Biochemist: The target is a PilZ domain-containing protein from Bacillales: MPGRSEGHQREFFRLRLEYALCADMTIVLVKGKTMEIGSTQVLIEDIGAGGLRFLSHLKMPANDQLVLQFATELCGQALKMYGHVVRTIPWETDYYEYAVRFTMEEEQHLEINRLVNRLAIRYRQKRTATEGRFYKGDRLTFLKELAQASLSMRASEA

The starting antibody Fv, numbered sequentially along each chain (H: heavy, L: light, target unprefixed), is: VH: EVQLQQSGPELVKPGASVKMSCKASGYDFTDSYMHWVKQKPGQGLEWIGFIEPFRGSPKYNEKFKGKATLTSDKSSSTAYMELSSLTSKDSAVYYCARDGPFYPGLDYWGQGTTLTVSS VL: DVLMTQTPLSLPVSLGDQASISCRSSQSLLFSEGDTYLEWYLQKPGQSPKLLIYKVSNRDSGVPDRFSGSGSGTDFTLKISRVEAEDLGVYYCFQETYLPFTFGGGTKLEIK

Folding the sequences together gives this model.
């Protein structure tokens, strides 16, 4: 493999989504301890067999001891993906883009790749994917509304 | 080996535009953000903005909005910065720099492109 | 914008001396637990900057262990335990916690 240390992991292509894909994100492992802390919604911007990028209002550490579960639907099929944040980029004031590396069995990587390839074929055929959990609206508006709902819930619980 | 090769020096007149390039090799161009940094002669470093090459989505330092335009071409693994409405204040060395794919930090830098704006 | 203030502006040393460079930010650079996006770069004369330290204290690949970073919140320090001729140049701190990303003003490390 000439030239790139991570090229073989990136041999699976990553598909830029025409519309963001809404997913439920849950923290399921912290420092080796299995946990399930309540879920929140995130917007997936791109996805491939090795990882995804998502937008969120939550501050998430780039830490391989914090395993995240992403639950969504792609091409009519329910999909759960597991990984950890490897990179954080401020996207807007108080809103962030995260890169996730998957930590899953090889068979799960291949299943994701198959679904992503199927969606890519649809895109080449100019068939926009809007079904299921694709979000067609403004991404920042979605995140602002989600953040506002979270603040209202915390205030009512006080 | 990761390399960032920038286009050669530019000498331009005030009011013109210039588009400089940064060609990446030795890694997957779409996996890392590309940053642009300004350095006036004998002065410090100033962050211009970055582009995410997979989506072609730029973010700018507000100071450079309307001055700089960041683009990328995945097929040639090349990032571009266009500077418009040039004045003598734009004379500087401009660097591209890769943000690390696994850890934050500008781990590889181009050699710089010198821009001279003279009347 | 996050203001990054470096001191001193110039640091004359003899080879073999210990050097210490300070960087202070106008607000905390803590993003989340364990994540503070503060970096140090060295620019040698006539060269591009080179990454030395990321996330406060992690040396980039190939950086000698005589370089160490420390600090938290708003106060950060780069130390060079035994200055060598190849260490001479201008040091910059840089923050990636908040947009726009900002550099410090630089500290020139030079021979007495």
């Amino acid at each position: 493999m000439p030239g790139r240390s991570e090229g073989h992991q990136r041999e699976f292509f990553r598909l830029r989504l025409e519309y963001a894909l809404c997913a439920d994100m849950t923290i399921v492992l912290v420092k080796g301890k299995t946990m399930e802390i309540g879920s929140t919604q995130v917007l997936i911007e791109d996805i491939g067999a090795g990882g995804l990028r998502f937008l969120s209002h939550l501050k998430m550490p780039a830490n391989d001891q914090l395993v995240l579960q992403f639950a969504t639907e792609l091409c009519g099929q329910a999909l759960k993906m597991y990984g950890h944040v490897v990179r954080t980029i401020p996207w807007e004031t108080d809103y962030y883009e995260y890169a996730v590396r998957f930590t899953m069995e090889e068979e799960q990587h291949l299943e994701i790749n198959r679904l992503v390839n199927r969606l890519a074929i649809r895109y080449r055929q100019k068939r926009t994917a809007t079904e299921g959990r694709f979000y067609k609206g403004d991404r920042l508006t979605f995140l602002k509304e989600l953040a506002q709902a979270s603040l209202s819930m915390r205030a009512s619980e006080a | 080996e990761v390399q960032l090769q920038q286009s050669g020096p530019e000498l331009v007149k005030p009011g013109a535009s210039v588009k400089m390039s940064c060609k990446a090799s030795g890694y997957d161009f779409t996996d890392s953000y590309m940053h642009w940094v300004k350095q006036k002669p004998g002065q410090g470093l100033e962050w211009i903005g970055f582009i995410e090459p997979f989506r072609g989505s730029p973010k700018y330092n507000e100071k450079f909005k309307g001055k700089a335009t960041l683009t990328s071409d995945k097929s040639s693994s090349t990032a571009y910065m266009e500077l418009s409405s040039l004045t003598s204040k734009d004379s500087a060395v401009y660097y591209c720099a890769r943000d690390g794919p696994f850890y934050p930090g500008l781990d590889y830098w181009g050699q710089g492109t010198t821009l001279t704006v003279s009347s | 914008d996050v203001l990054m203030t470096q001191t001193p502006l110039s640091l004359p040393v003899s080879l073999g001396d210990q050097a210490s460079i300070s960087c202070r930010s106008s607000q905390s650079l803590l993003f989340s637990e364990g994540d503070t996006y503060l970096e140090w770069y060295l620019q040698k004369p006539g060269q591009s900057p080179k990454l030395l330290i990321y996330k406060v204290s992690n040396r980039d690949s190939g950086v000698p262990d005589r370089f160490s970073g420390s600090g938290s919140g708003t106060d950060f320090t780069l130390k060079i335990s035994r200055v060598e001729a190849e260490d001479l140049g201008v040091y910059y701190c840089f923050q990636e916690t908040y947009l726009p990303f900002t550099f410090g003003g630089g500290t020139k490390l030079e021979i007495k």

Structural biologist: All structures and binding effects here are predictions rather than measurements, and may be mistaken.

Biochemist: L:Glu96 grazes the target's Arg87 and Pro90. What is the outcome of L:p.Glu96Asp?

Structural biologist: A large predicted reduction in binding, with no reliable pose. The charge is preserved, so glutamate's extra reach toward Arg87 may matter.

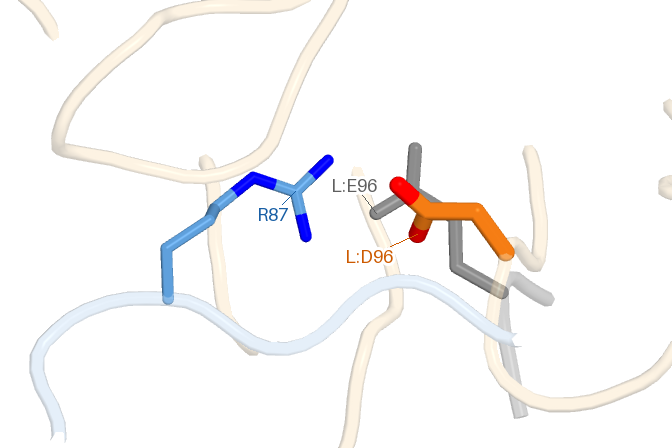
L:p.Glu96Asp near Arg87, with the old side chain gray, the new orange and the target blue. These views use one predicted model apiece and draw its polar contacts as dashes; some don't hold up in repeat predictions, and the text doesn't count them.

Biochemist: H:Tyr27 has no stable contact, H:Phe54 lies against Arg14, Arg16 and Asp46, and H:Phe102 against Arg101. Does H:p.Tyr27Glu + H:p.Phe54Tyr + H:p.Phe102Tyr bind more poorly, as my colleague thinks?

Structural biologist: No, predicted binding is comparable. In a shifted pose, H:Tyr54 keeps only Arg16 while H:Tyr102 adds Arg14 and Val86, perhaps an even trade.

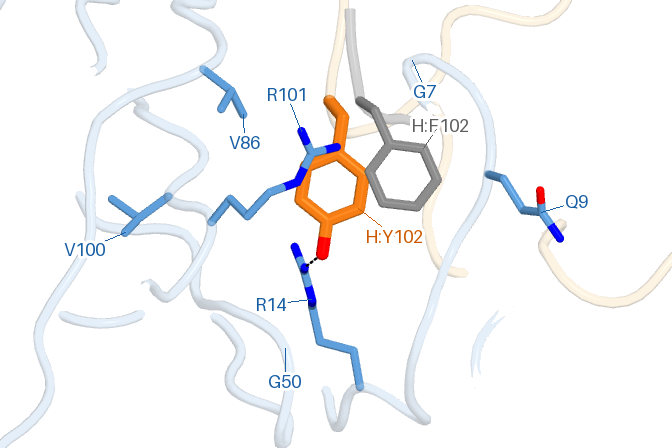
H:p.Phe102Tyr near Arg14, Val86 and Arg101, with the old binder overlaid on the new pose.

Biochemist: H:Asp28 lacks stable contacts, H:Arg55 touches Arg16 and forms a salt bridge with Glu45, and L:Lys55 brushes Ala62. Will H:p.Asp28Gln + H:p.Arg55Gln + L:p.Lys55Arg bind worse?

Structural biologist: Yes, far worse in the prediction, without a dependable pose. Neutral glutamine cannot keep the Glu45 bridge, a plausible cause that this trial doesn't isolate.

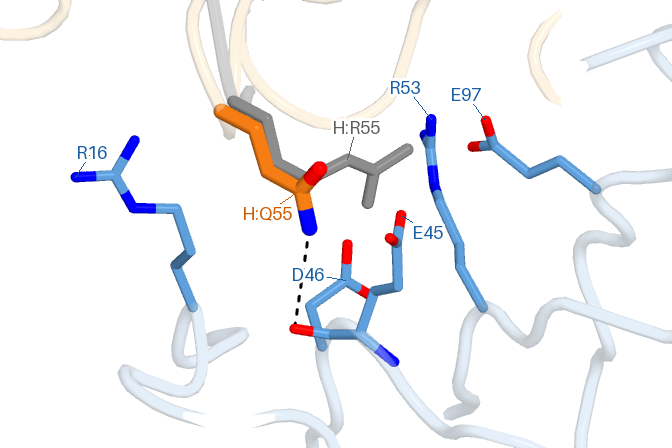
H:p.Arg55Gln near Arg16 and Glu45.

Biochemist: H:Asp31 forms a salt bridge with Arg14. Describe how H:p.Asp31Arg binds.

Structural biologist: It is predicted to bind more weakly. The arginine pairs with Glu11 and its backbone hydrogen-bonds to Arg53, but it sits near positive Arg14, and H:Lys59 loses Trp91. Repulsion probably contributes.

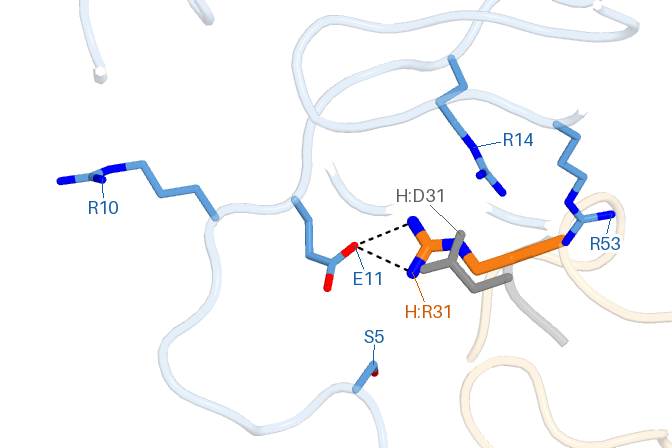
H:p.Asp31Arg near Glu11, Arg14 and Arg53.

Biochemist: And what comes of H:p.Asp31Glu, replacing that same partner of Arg14?

Structural biologist: No meaningful shift in computed binding. The bridge goes, but the residue's backbone bonds to Arg53, and H:Arg55 bonds to Leu17's backbone. Staying negative beside these arginines may matter more than any particular pairing.

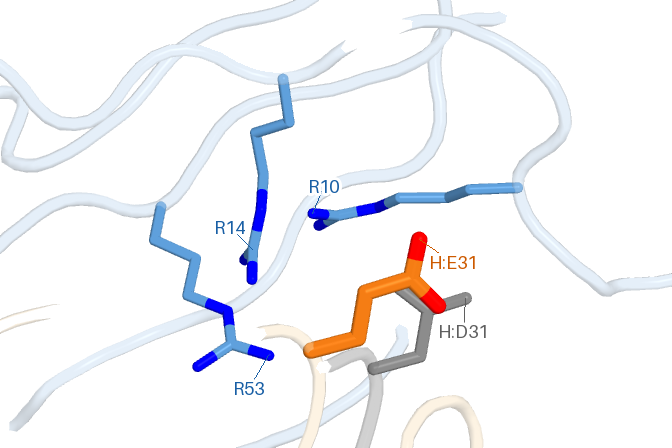
H:p.Asp31Glu near Arg10, Arg14 and Arg53.

Biochemist: H:Lys59 rests on Trp91, hydrogen-bonds to its backbone and pairs with Glu92. My colleague expects poorer binding from H:p.Lys59Ala. Do you agree?

Structural biologist: No, modelled binding is similar. Alanine only skims Trp91 and some packing elsewhere goes, but H:Arg55 bonds to the Leu17 and Glu18 backbones and H:Phe102 meets Gln9, possibly compensating.

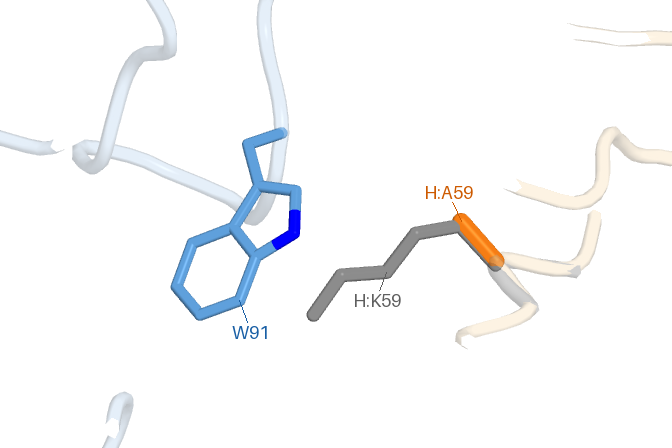
H:p.Lys59Ala beside Trp91, with the old binder overlaid on the new pose.

Biochemist: H:Tyr33 touches Ile89 and hydrogen-bonds to Glu97, H:Pro104 grazes Arg87, and L:Phe31 nestles among Lys59, Thr88, Tyr96 and Tyr98. Will H:p.Tyr33Phe + H:p.Pro104Asp + L:p.Phe31Met bind worse?

Structural biologist: Yes, it is predicted to be much worse, and no trustworthy pose emerges. Losing the hydroxyl, proline's rigidity or the aromatic packing could each contribute.

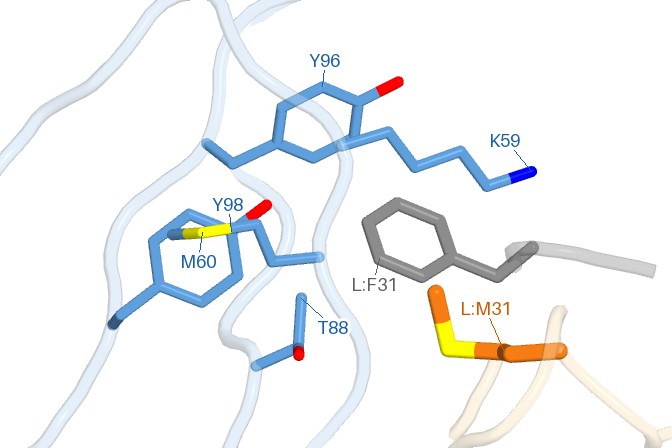
L:p.Phe31Met among Lys59, Thr88, Tyr96 and Tyr98.

Biochemist: H:Tyr33 contacts Ile89 and Glu97, H:Phe102 meets Arg101, and L:Thr97 brushes Pro90. How does H:p.Tyr33Glu + H:p.Phe102Leu + L:p.Thr97Gly compare with the working design?

Structural biologist: Its computed binding is far weaker and its pose uncertain. Two rings disappear and an acid may land near Glu97, but the effects can't be separated.

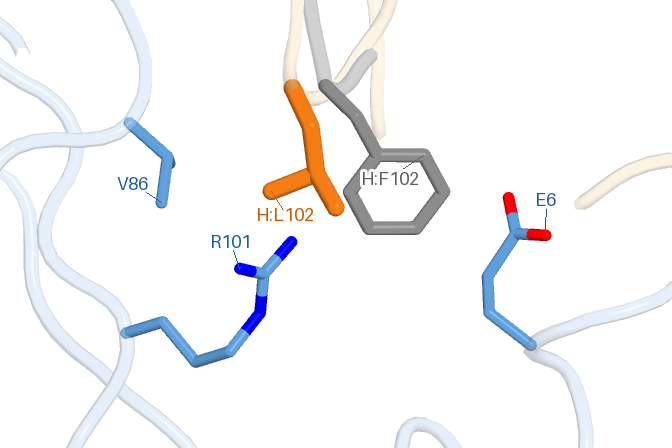
H:p.Phe102Leu near Val86 and Arg101, with the variant overlaid on the earlier pose.

Biochemist: H:Arg55 engages Arg16 and Glu45, H:Lys59 engages Trp91 and Glu92, and L:Tyr37 touches and hydrogen-bonds to Thr88. What is the outcome of H:p.Arg55Gly + H:p.Lys59Tyr + L:p.Tyr37Thr?

Structural biologist: A large reduction in predicted binding, with no settled pose. Since H:Lys59 tolerates alanine, I suspect the other two changes, though tyrosine's bulk could also hurt.

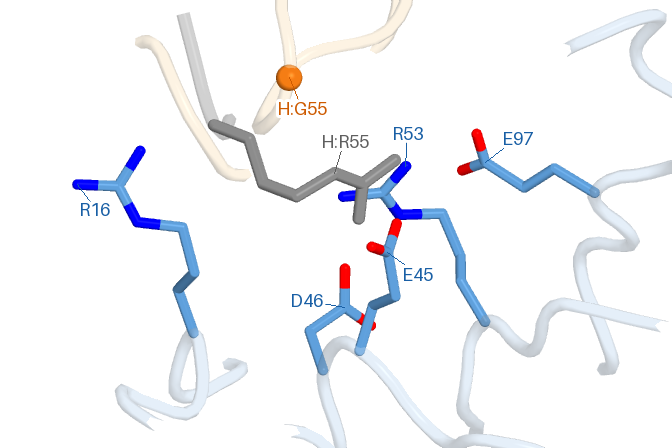
H:p.Arg55Gly near Arg16 and Glu45.

Biochemist: So the working design is still the start. H:Gly26 and H:Tyr27 lack stable contacts, while L:Ser32 skims Lys59, Met60 and Pro61. Is my colleague right that H:p.Gly26Lys + H:p.Tyr27Phe + L:p.Ser32Ala binds more poorly?

Structural biologist: No, it is predicted to bind more strongly, and becomes the working design. L:Ala32 settles against Pro61, plausibly a good nonpolar match, while the new heavy-chain residues still have no lasting contacts. H:Tyr33 gains Arg53 and Arg87, although H:Glu52 nears like-charged Glu97. No single change can take the credit.

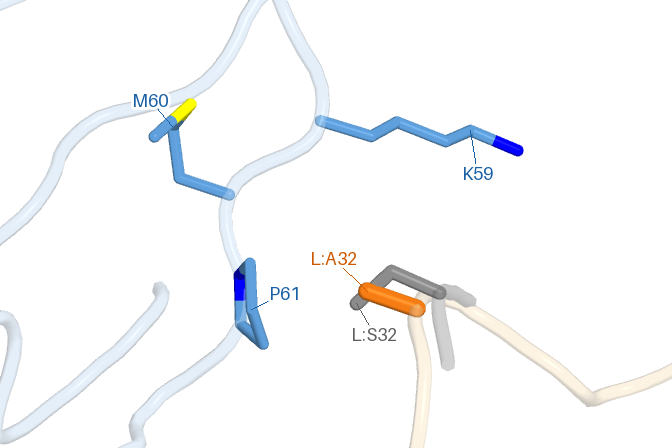
L:p.Ser32Ala beside Lys59, Met60 and Pro61.

Biochemist: H:Asp28 has no regular partner, H:Asp31 pairs with Arg14, and H:Tyr103 grazes Arg87. Will H:p.Asp28Glu + H:p.Asp31Glu + H:p.Tyr103Pro bind worse?

Structural biologist: No, about equally by prediction, so the working design stays. The pose shifts, H:Glu31 pairs with Arg10, H:Pro103 meets Arg4, and H:Glu52 swaps Arg53 for Arg16. The target's arginines seem to offer alternative partners.

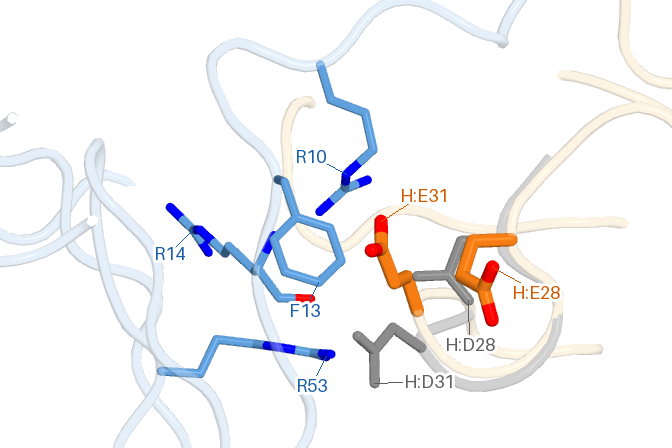
H:p.Asp31Glu + H:p.Asp28Glu near Arg10 and Arg14, with the old binder overlaid on the new pose.

Biochemist: H:Asp99 forms a salt bridge with Arg87. Describe how H:p.Asp99Ser compares.

Structural biologist: It is predicted to bind far more tightly, and becomes the working design. Serine only brushes Arg87, but the pose shifts: H:Asp31 gains a bridge to Arg16, H:Phe54 reaches Leu17, and H:Glu52 leaves Glu97, also giving up Arg53. Perhaps the old bridge holds the binder in a less favorable position.

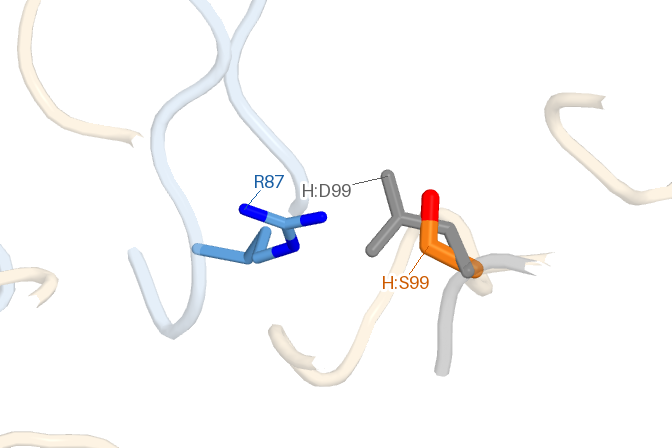
H:p.Asp99Ser beside Arg87, with the old binder overlaid on the new pose.

Biochemist: L:Gly34 skims Pro61 and Ala62, L:Tyr37 rests on Thr88 and bonds to its backbone, and framework L:Tyr54 lacks stable contacts. What results from L:p.Gly34Phe + L:p.Tyr37Trp + L:p.Tyr54Asn?

Structural biologist: No meaningful predicted shift, so these aren't kept. L:Phe34 covers Pro61, Ala62 and Asn63, while L:Trp37 lies against Ala62, Arg87 and Thr88. Extra packing may offset the lost hydrogen bond.

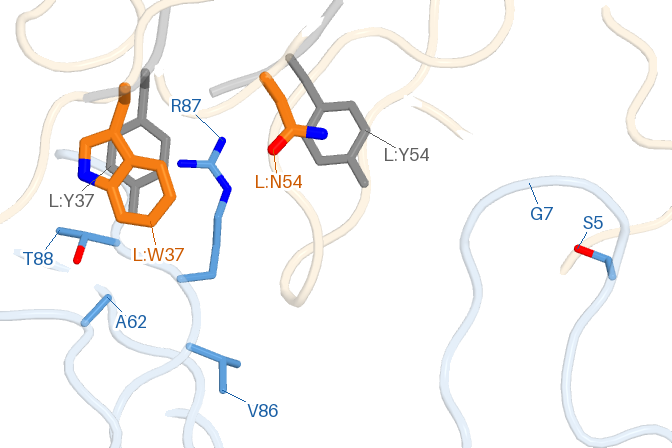
L:p.Tyr37Trp + L:p.Tyr54Asn with Ala62, Arg87 and Thr88.

Biochemist: My colleague thinks L:p.Tyr37Arg, replacing that same partner of Thr88, weakens binding. Your opinion?

Structural biologist: The prediction agrees, by a wide margin. Arginine touches Thr88 without the hydrogen bond, the pose moves, and H:Asp31 loses a bridge to Arg10. The tryptophan variant also lacks that hydrogen bond, so the missing ring or a positive charge near Arg87 is the likelier cause.

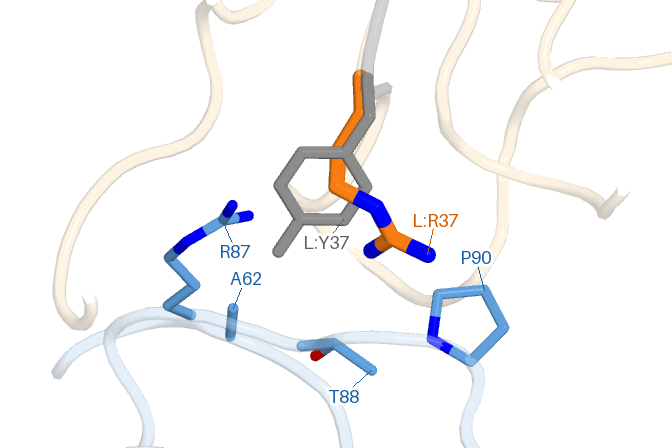
L:p.Tyr37Arg near Arg87 and Thr88.

Biochemist: H:Tyr33 bonds to Arg53 and Glu97 and touches Ile89, H:Gly100's backbone bonds to Arg87, and L:Tyr37 holds Thr88. Will H:p.Tyr33His + H:p.Gly100Asn + L:p.Tyr37Ala bind worse?

Structural biologist: Yes, far worse as modelled. H:Asn100 keeps the backbone bond, but H:His33 retains only Ile89 and L:Ala37 loses touch with the target. Either loss could matter.

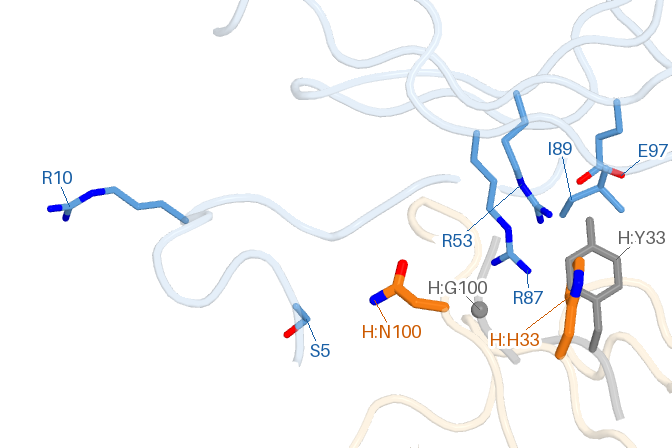
H:p.Tyr33His + H:p.Gly100Asn near Arg53, Arg87, Ile89 and Glu97.

Biochemist: Which design comes out best?

Structural biologist: The one carrying H:p.Gly26Lys + H:p.Tyr27Phe + H:p.Asp99Ser + L:p.Ser32Ala, with a confidently modelled interface and far better predicted binding than the start: VH: EVQLQQSGPELVKPGASVKMSCKASKFDFTDSYMHWVKQKPGQGLEWIGFIEPFRGSPKYNEKFKGKATLTSDKSSSTAYMELSSLTSKDSAVYYCARSGPFYPGLDYWGQGTTLTVSS VL: DVLMTQTPLSLPVSLGDQASISCRSSQSLLFAEGDTYLEWYLQKPGQSPKLLIYKVSNRDSGVPDRFSGSGSGTDFTLKISRVEAEDLGVYYCFQETYLPFTFGGGTKLEIK

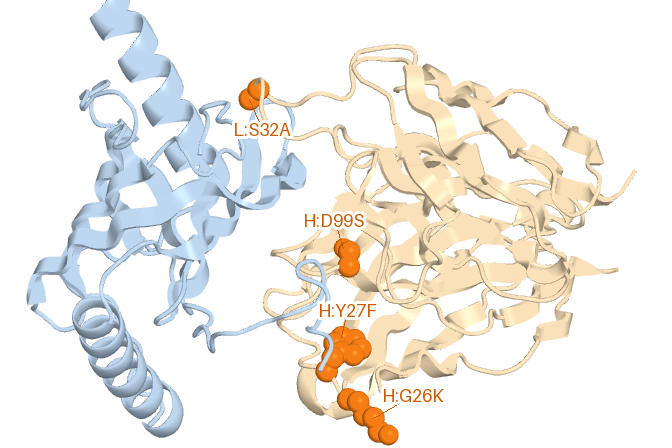
The final complex, with the target pale blue, the binder pale orange and changed side chains as orange spheres.

Biochemist: What does this target want from a binder?

Structural biologist: The predictions favor an acid at H:31, facing Arg10, Arg14 and Arg16, and full-length glutamate at L:96, which ends up paired with Arg87. They favor an aromatic ring at L:37 against Thr88, and small, neutral serine over aspartate at H:99, even at the cost of a salt bridge.

Combined changes suggest, less firmly, keeping H:Tyr33 for Arg53, Ile89 and Glu97, H:Arg55 for Glu45, rings at H:54, H:102 and L:31, and alanine at L:32 against Pro61. H:Lys59 appears dispensable despite its contacts. The things to avoid are arginine at H:31 or L:37, a shorter acid at L:96, and stripping several interface side chains at once.